# Reading an interface: a minibinder and an Arm DNA-binding domain

We begin with a 63-residue minibinder, a long acidic tail followed by two helices, lying against an Arm DNA-binding domain-containing protein from Myroides odoratimimus.

Target: MMKTSLKIVLKKTKLSDGTYPINLRVTINRRSKFYKTPYSTAPKFWNAKVGEFTSKFPNFLQANRILSTLKQDASKVLDLMIEQEKEFTLEVFDSLLRPEKVCFNPRYPRVF

Starting design: MDEDDEDDDDDDDENSPIQRAINAFLRQYARALMTSGSGAARRRVRRRFILIFALLLRQMIED

Folding the sequences together gives this model.
């Protein structure tokens, strides 16, 4: 079984403005890739355990909602790639863009 | 612990077109979510992010 994880992380390398970049980290079989979000912040505004802004950050509710949405969509793609094991085609990608849910099904929470 | 030593935060000195594309689409998607959103614009940017992200993940898996 392929081991995967996905997390929003604050990087340890400071930007020129004194803040730290916030990246989406994808790990597959202990290999990681990092993708830059538009967010950067000081560590005092970041909850590293959860991977979100603390309530001290201005507009933290909106920022956390945006990060959560980005993570959720990335997670849906990752889960589909793992479950299928087959070649991932454009037709499969199109199904992700057009969810065929009749109702929310707890057995398949990742497929919409 | 050791995972943070693997960051590749190059400016644009040595390009990875796929990496730059994903970063651009992630930024566009975040901005679409910030606005009082046109659902169509949001869905278009989301589609682009999903497609390019899936291509990158396929590359990671095949490695």

The binder's first helix crosses the target's Tyr35, Pro38 and Leu70. Its second runs past target Asp73, Val77 and Met81 and also meets Phe88 and Phe93. Every structure and every verdict on binding here comes from computation, not from experiment. Each variant is built on, and compared with, the best design so far, which we call the parent.

## 1. D9V + A54S

With D9V + A54S, the modelled interaction gets weaker. In the parent, binder Asp9 forms a salt bridge with target Lys11, and binder Ala54 nestles against target Phe88 and Phe93. Losing the charge or putting a hydroxyl among aromatic rings could each be costly, but the variant has no reliable placement to inspect.

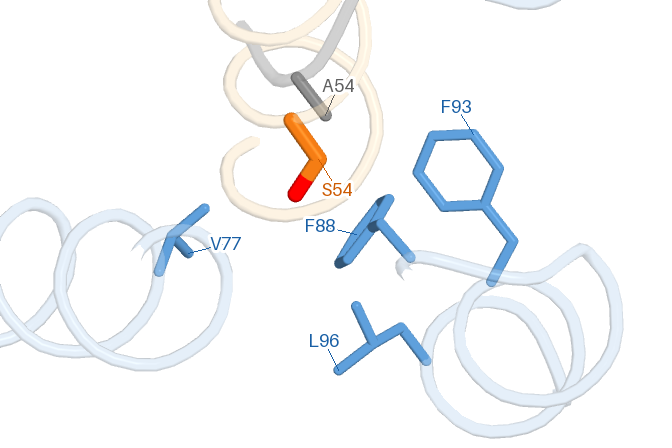
A54S near target Phe88 and Phe93, with the old side chain gray, the new one orange and target residues blue. Throughout, dashed lines are the polar contacts of just the one model drawn; only those that persist from model to model count as bonds in the text.

## 2. D7K + L57R + R58I + D63Y

This set leaves the modelled interaction much weaker, and the binder's position uncertain. Binder Leu57 originally sits on the target's hydrophobic Val77, Leu78 and Met81, probably a poor home for arginine. The binder also gives up the Asp63 that pairs with target Arg31, whereas Asp7 and Arg58 only graze the surface.

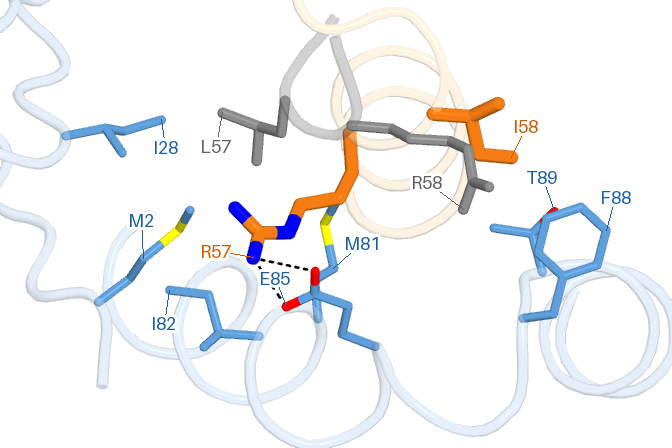
L57R and R58I beside target Ile28, Met81 and Phe88.

## 3. F53R + R58I

The modelled interaction weakens sharply under F53R + R58I, with no dependable docking. The parent's Phe53 lies among target Val26, Tyr35, Ala74 and Val77. Burying a charge there is the likely problem, although R58I may contribute.

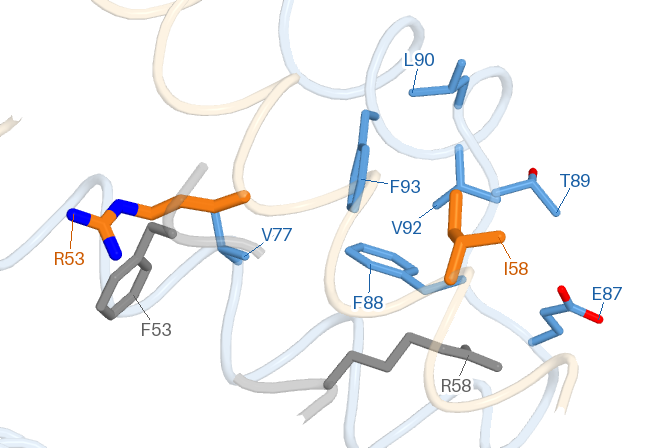
F53R and R58I, overlaid on the parent's pose, near target Val77, Phe88 and Phe93.

## 4. E3F + L51F

E3F + L51F gives a weaker modelled interaction. Binder Glu3 has no lasting partner, while binder Leu51 leans on target Phe93. A rigid ring might fit there less well than leucine, though the variant's placement is too uncertain to tell.

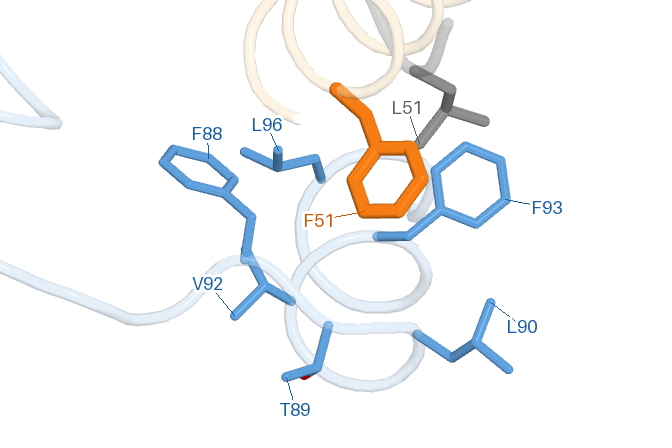
L51F beside target Phe88, Phe93 and Leu96.

## 5. E3H + I61M

Here the modelled interaction is essentially unchanged, so we keep the parent. Binder position 3 stays unengaged, and methionine at 61 meets the same target residues as isoleucine: Met2, Ile28 and Met81. A salt bridge appears between binder Glu14 and target Lys33, without net benefit.

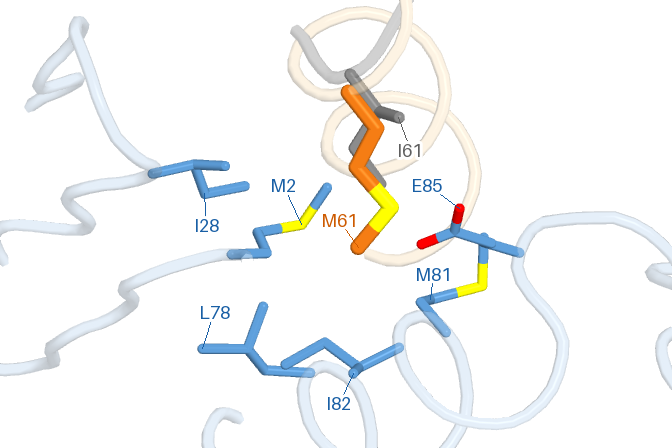
I61M among target Met2, Ile28 and Met81.

## 6. D9E + Y29K + F53V + L56G

Together, these make the modelled interaction far weaker, and no clear pose emerges. D9E keeps its charge, but the binder loses Tyr29, which covers target Leu70 and hydrogen-bonds to Asp73. Shrinking binder Phe53 and Leu56 plausibly leaves a gap over target Tyr35, and glycine may loosen the helix.

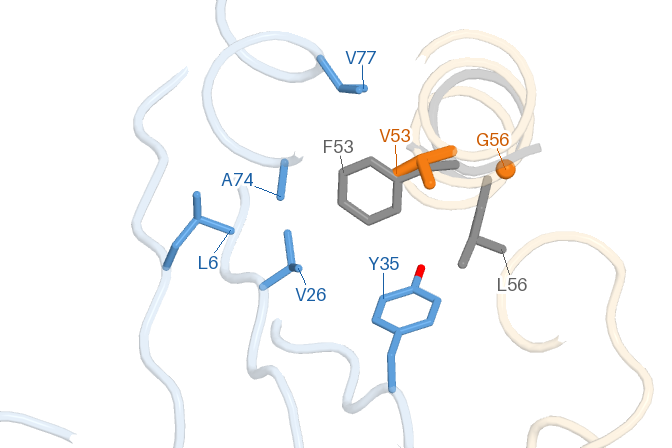
F53V and L56G near target Val26, Tyr35 and Val77.

## 7. E6Q + M60D

The modelled interaction holds about level with E6Q + M60D, and the parent stays. Binder position 6 loses only a glancing touch. Binder Met60 contacts target Ile28, Arg31 and Lys33; in a shifted pose, aspartate instead pairs with Lys33 and hydrogen-bonds to Tyr35. These gains may be offset by lost hydrophobic packing.

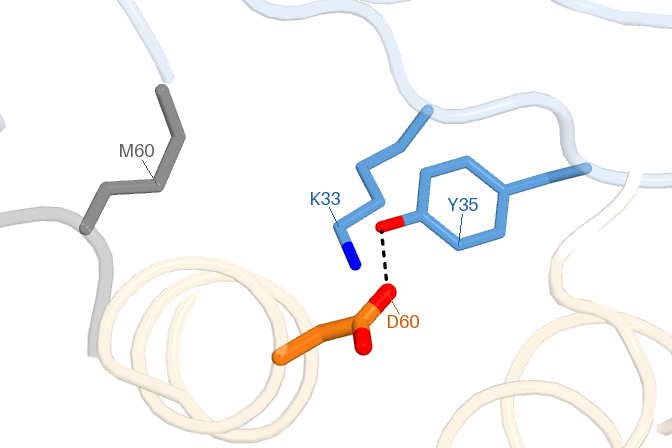
M60D beside target Lys33 and Tyr35, with the parent overlaid on the new pose.

## 8. D10E + R46M

Under D10E + R46M, the modelled interaction becomes much weaker and the docking unreliable. The first mutation is conservative, at a position with no regular partner. Suspicion falls on the second, because methionine cannot replace the salt bridge from binder Arg46 to target Asp73.

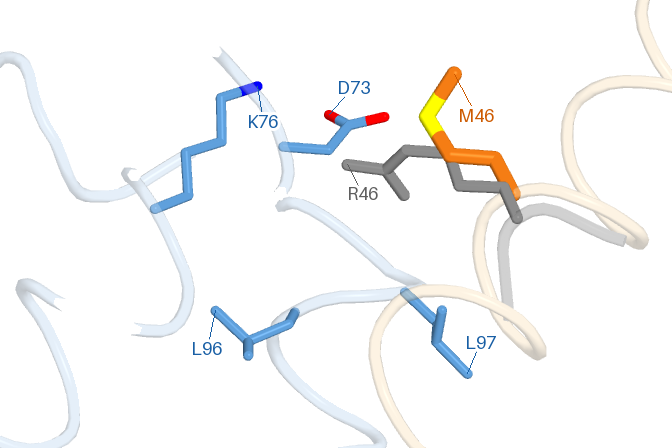
R46M, overlaid on the parent's pose, near target Asp73 and Lys76.

## 9. L51M + L57R

This pair greatly weakens the modelled interaction, leaving no trustworthy pose. Methionine keeps binder position 51 hydrophobic beside target Phe93. Arginine at 57 has now accompanied two large losses, which suggests that the patch around target Val77 and Met81 resists charge.

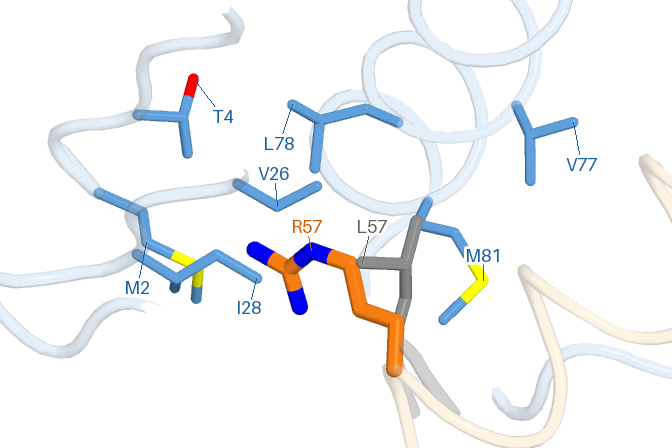
L57R, overlaid on the parent's pose, near target Val77, Leu78 and Met81.

## 10. Q19E + I50Y

We get a weaker modelled interaction from Q19E + I50Y, without a settled pose. Binder Gln19 hydrogen-bonds to the backbone of target Phe34, and glutamate lacks its donor group. Tyrosine may also crowd the space that binder Ile50 fills beside target Val77, Leu96 and Leu97.

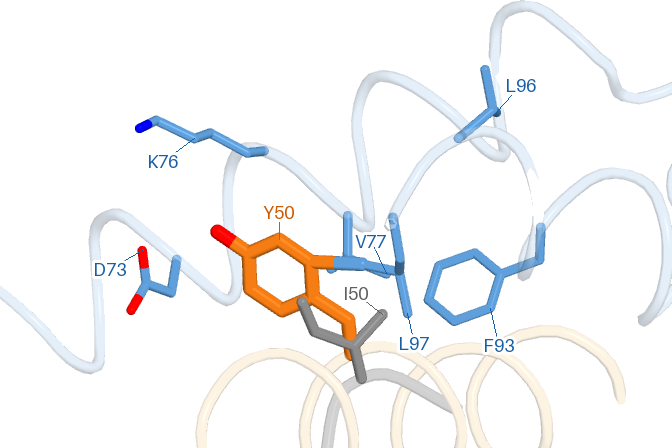
I50Y among target Val77, Leu96 and Leu97.

## 11. A30F + L55R

A30F + L55R makes the modelled interaction much stronger, and this variant becomes the parent. Binder Ala30 reaches only target Pro38, while phenylalanine also reaches Thr37, Ile66 and Leu70. Binder position 55 lets go of target Phe93, and the pose shifts, bringing binder Phe49 onto target Leu70 and Asp73. Filling the hydrophobic space around position 30 is an attractive explanation, but the mutations arrive together.

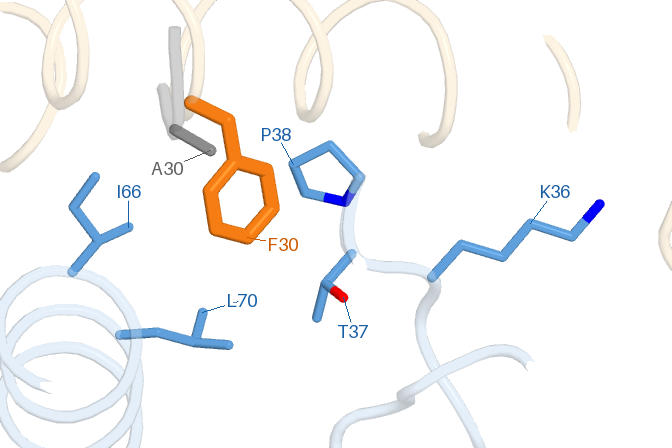
A30F against target Thr37, Pro38, Ile66 and Leu70.

## 12. D2E + D8E + F30A + R58M

The modelled interaction turns far weaker with this combination. Back as alanine, binder position 30 retains only target Pro38. Binder position 8 leaves target Phe34, position 2 remains free, and Met58 finds target Phe88, Thr89 and Leu90. Since Arg55 is still present, the loss supports a role for bulk at 30.

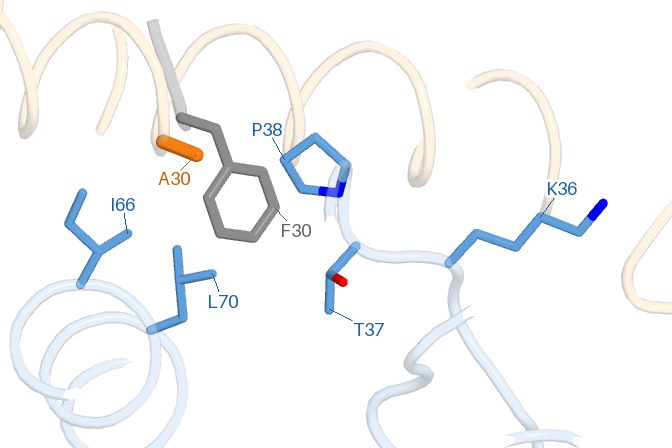
F30A near target Thr37, Pro38, Ile66 and Leu70.

## 13. D7H + F30M + M60Q + I61F

These mutations yield a stronger modelled interaction, and we carry them all forward. Binder Met30 keeps target Thr37, Pro38 and Leu70, exchanging Ile66 for Tyr39. Binder Gln60 hydrogen-bonds to target Tyr35, while Phe61 leaves target Met2 and Met81 to lie across Val26, Ile28, Arg31 and Lys33. Binder His7 has no steady partner. As the pose adjusts, binder Gln19 and Asn23 hydrogen-bond to the target's backbone. The gain may well be shared.

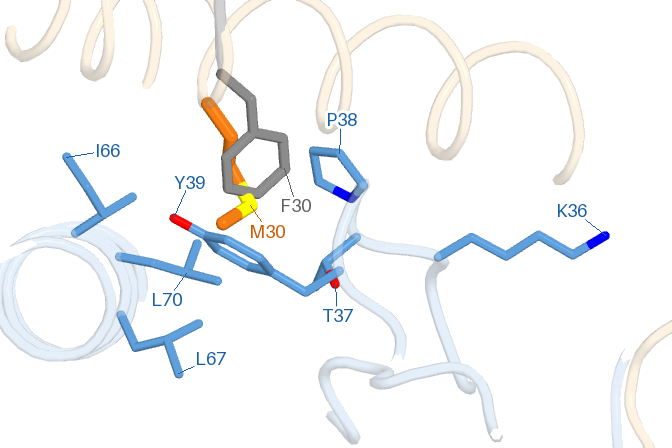
F30M beside target Thr37, Pro38, Tyr39 and Leu70.

## 14. M30A + I50R

M30A + I50R produces a much weaker modelled interaction. Alanine again reduces the contacts of binder position 30 to target Pro38. Binder Arg50 keeps isoleucine's neighbours, target Lys76 and Val77, and gains a salt bridge to Asp73. Repulsion from Lys76 may add to the cost of the lost packing.

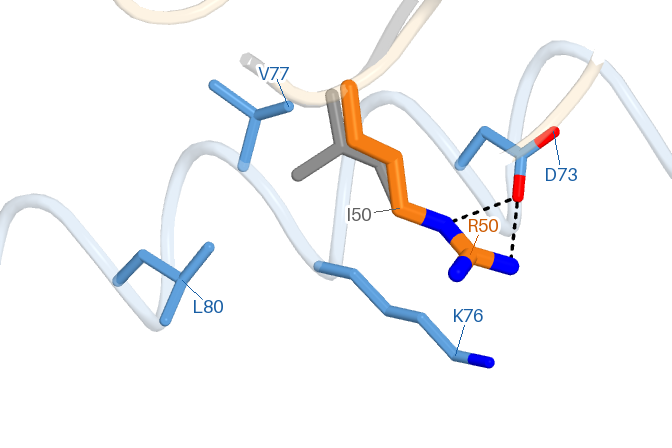
I50R near target Asp73, Lys76 and Val77.

## 15. D4E + D12E

Little changes in the modelled interaction with D4E + D12E, and the parent stands. Both mutations preserve charge in the binder's tail. Position 4 loses a faint brush with target Arg25, and position 12 stays unattached.

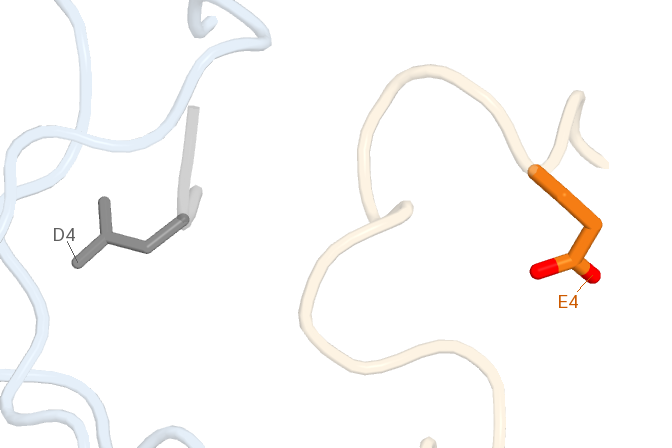
D4E, with the parent overlaid on the new pose and no target residue close enough to draw.

## 16. D2N + H7T + R46V + F61Y

With this group, the modelled interaction gets far weaker. The tail positions hardly engage, and binder Tyr61 adds hydrogen bonds to the target's backbone at Val26, Arg31 and Lys33. Binder Val46, however, still touches target Asp73 but loses arginine's salt bridge, its hydrogen bond to Gln72 and its contact with Thr69. Echoing variant 8, this points toward Arg46, though neither variant isolates it.

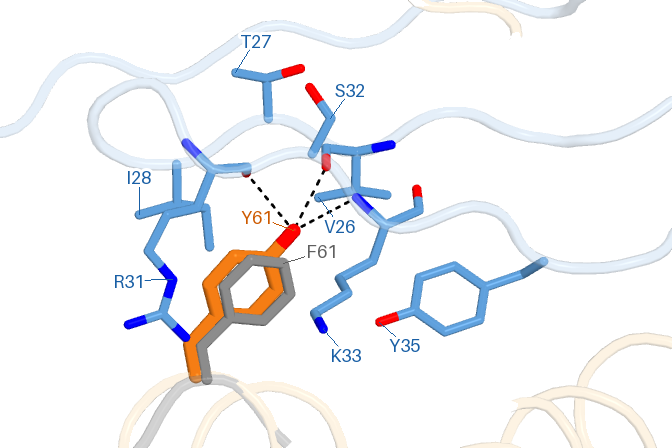
F61Y beside target Val26, Ile28, Arg31 and Lys33.

## 17. D12E + R27W

D12E + R27W leaves the modelled interaction about where it was, so neither is kept. Binder Glu12 just skims target Phe34. Binder Trp27 rests on target Thr37 and Pro38, where arginine only brushes Pro38. The contacts do not explain why this extra packing brings no gain.

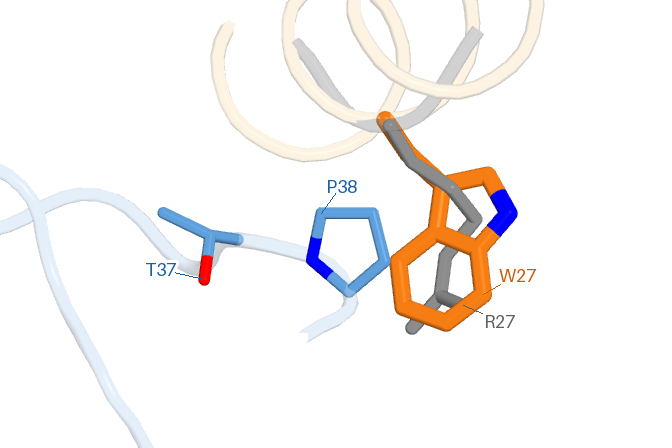
R27W beside target Thr37 and Pro38.

## What this target wants

The best design is variant 13, carrying D7H + A30M + L55R + M60Q + I61F relative to the start. Its pose is confidently predicted, and its modelled interaction is much stronger than the starting design's.

Final design: MDEDDEHDDDDDDENSPIQRAINAFLRQYMRALMTSGSGAARRRVRRRFILIFARLLRQQFED

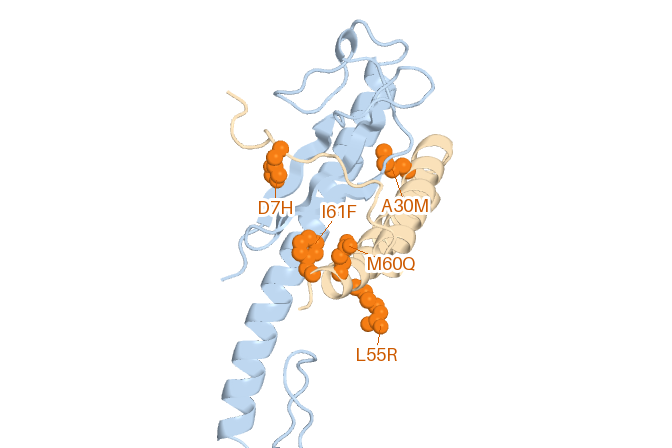
The final complex, with the target pale blue, the binder pale orange and side chains that differ from the start as orange spheres.

The predictions favor a large hydrophobic side chain, methionine or phenylalanine, at binder position 30, facing target Thr37, Pro38 and Leu70. Binder Leu26, Tyr29, Leu33 and Met34 extend that surface. On the second helix, they favor keeping Ile50, Phe53 and Leu57 over the region around target Tyr35, Val77 and Met81. Binder Phe61 beside target Ile28 is compatible with this arrangement.

Polar groups appear to belong where they have specific partners: binder Arg46 at target Asp73, Gln19 and Asn23 along the target's backbone, and Gln60 at target Tyr35. The tail tolerates several substitutions.

Because mutations always come in groups, the warnings remain inferences. The predictions argue against returning position 30 to alanine, shrinking Phe53, making position 46 hydrophobic, or placing arginine at 50, 53 or 57.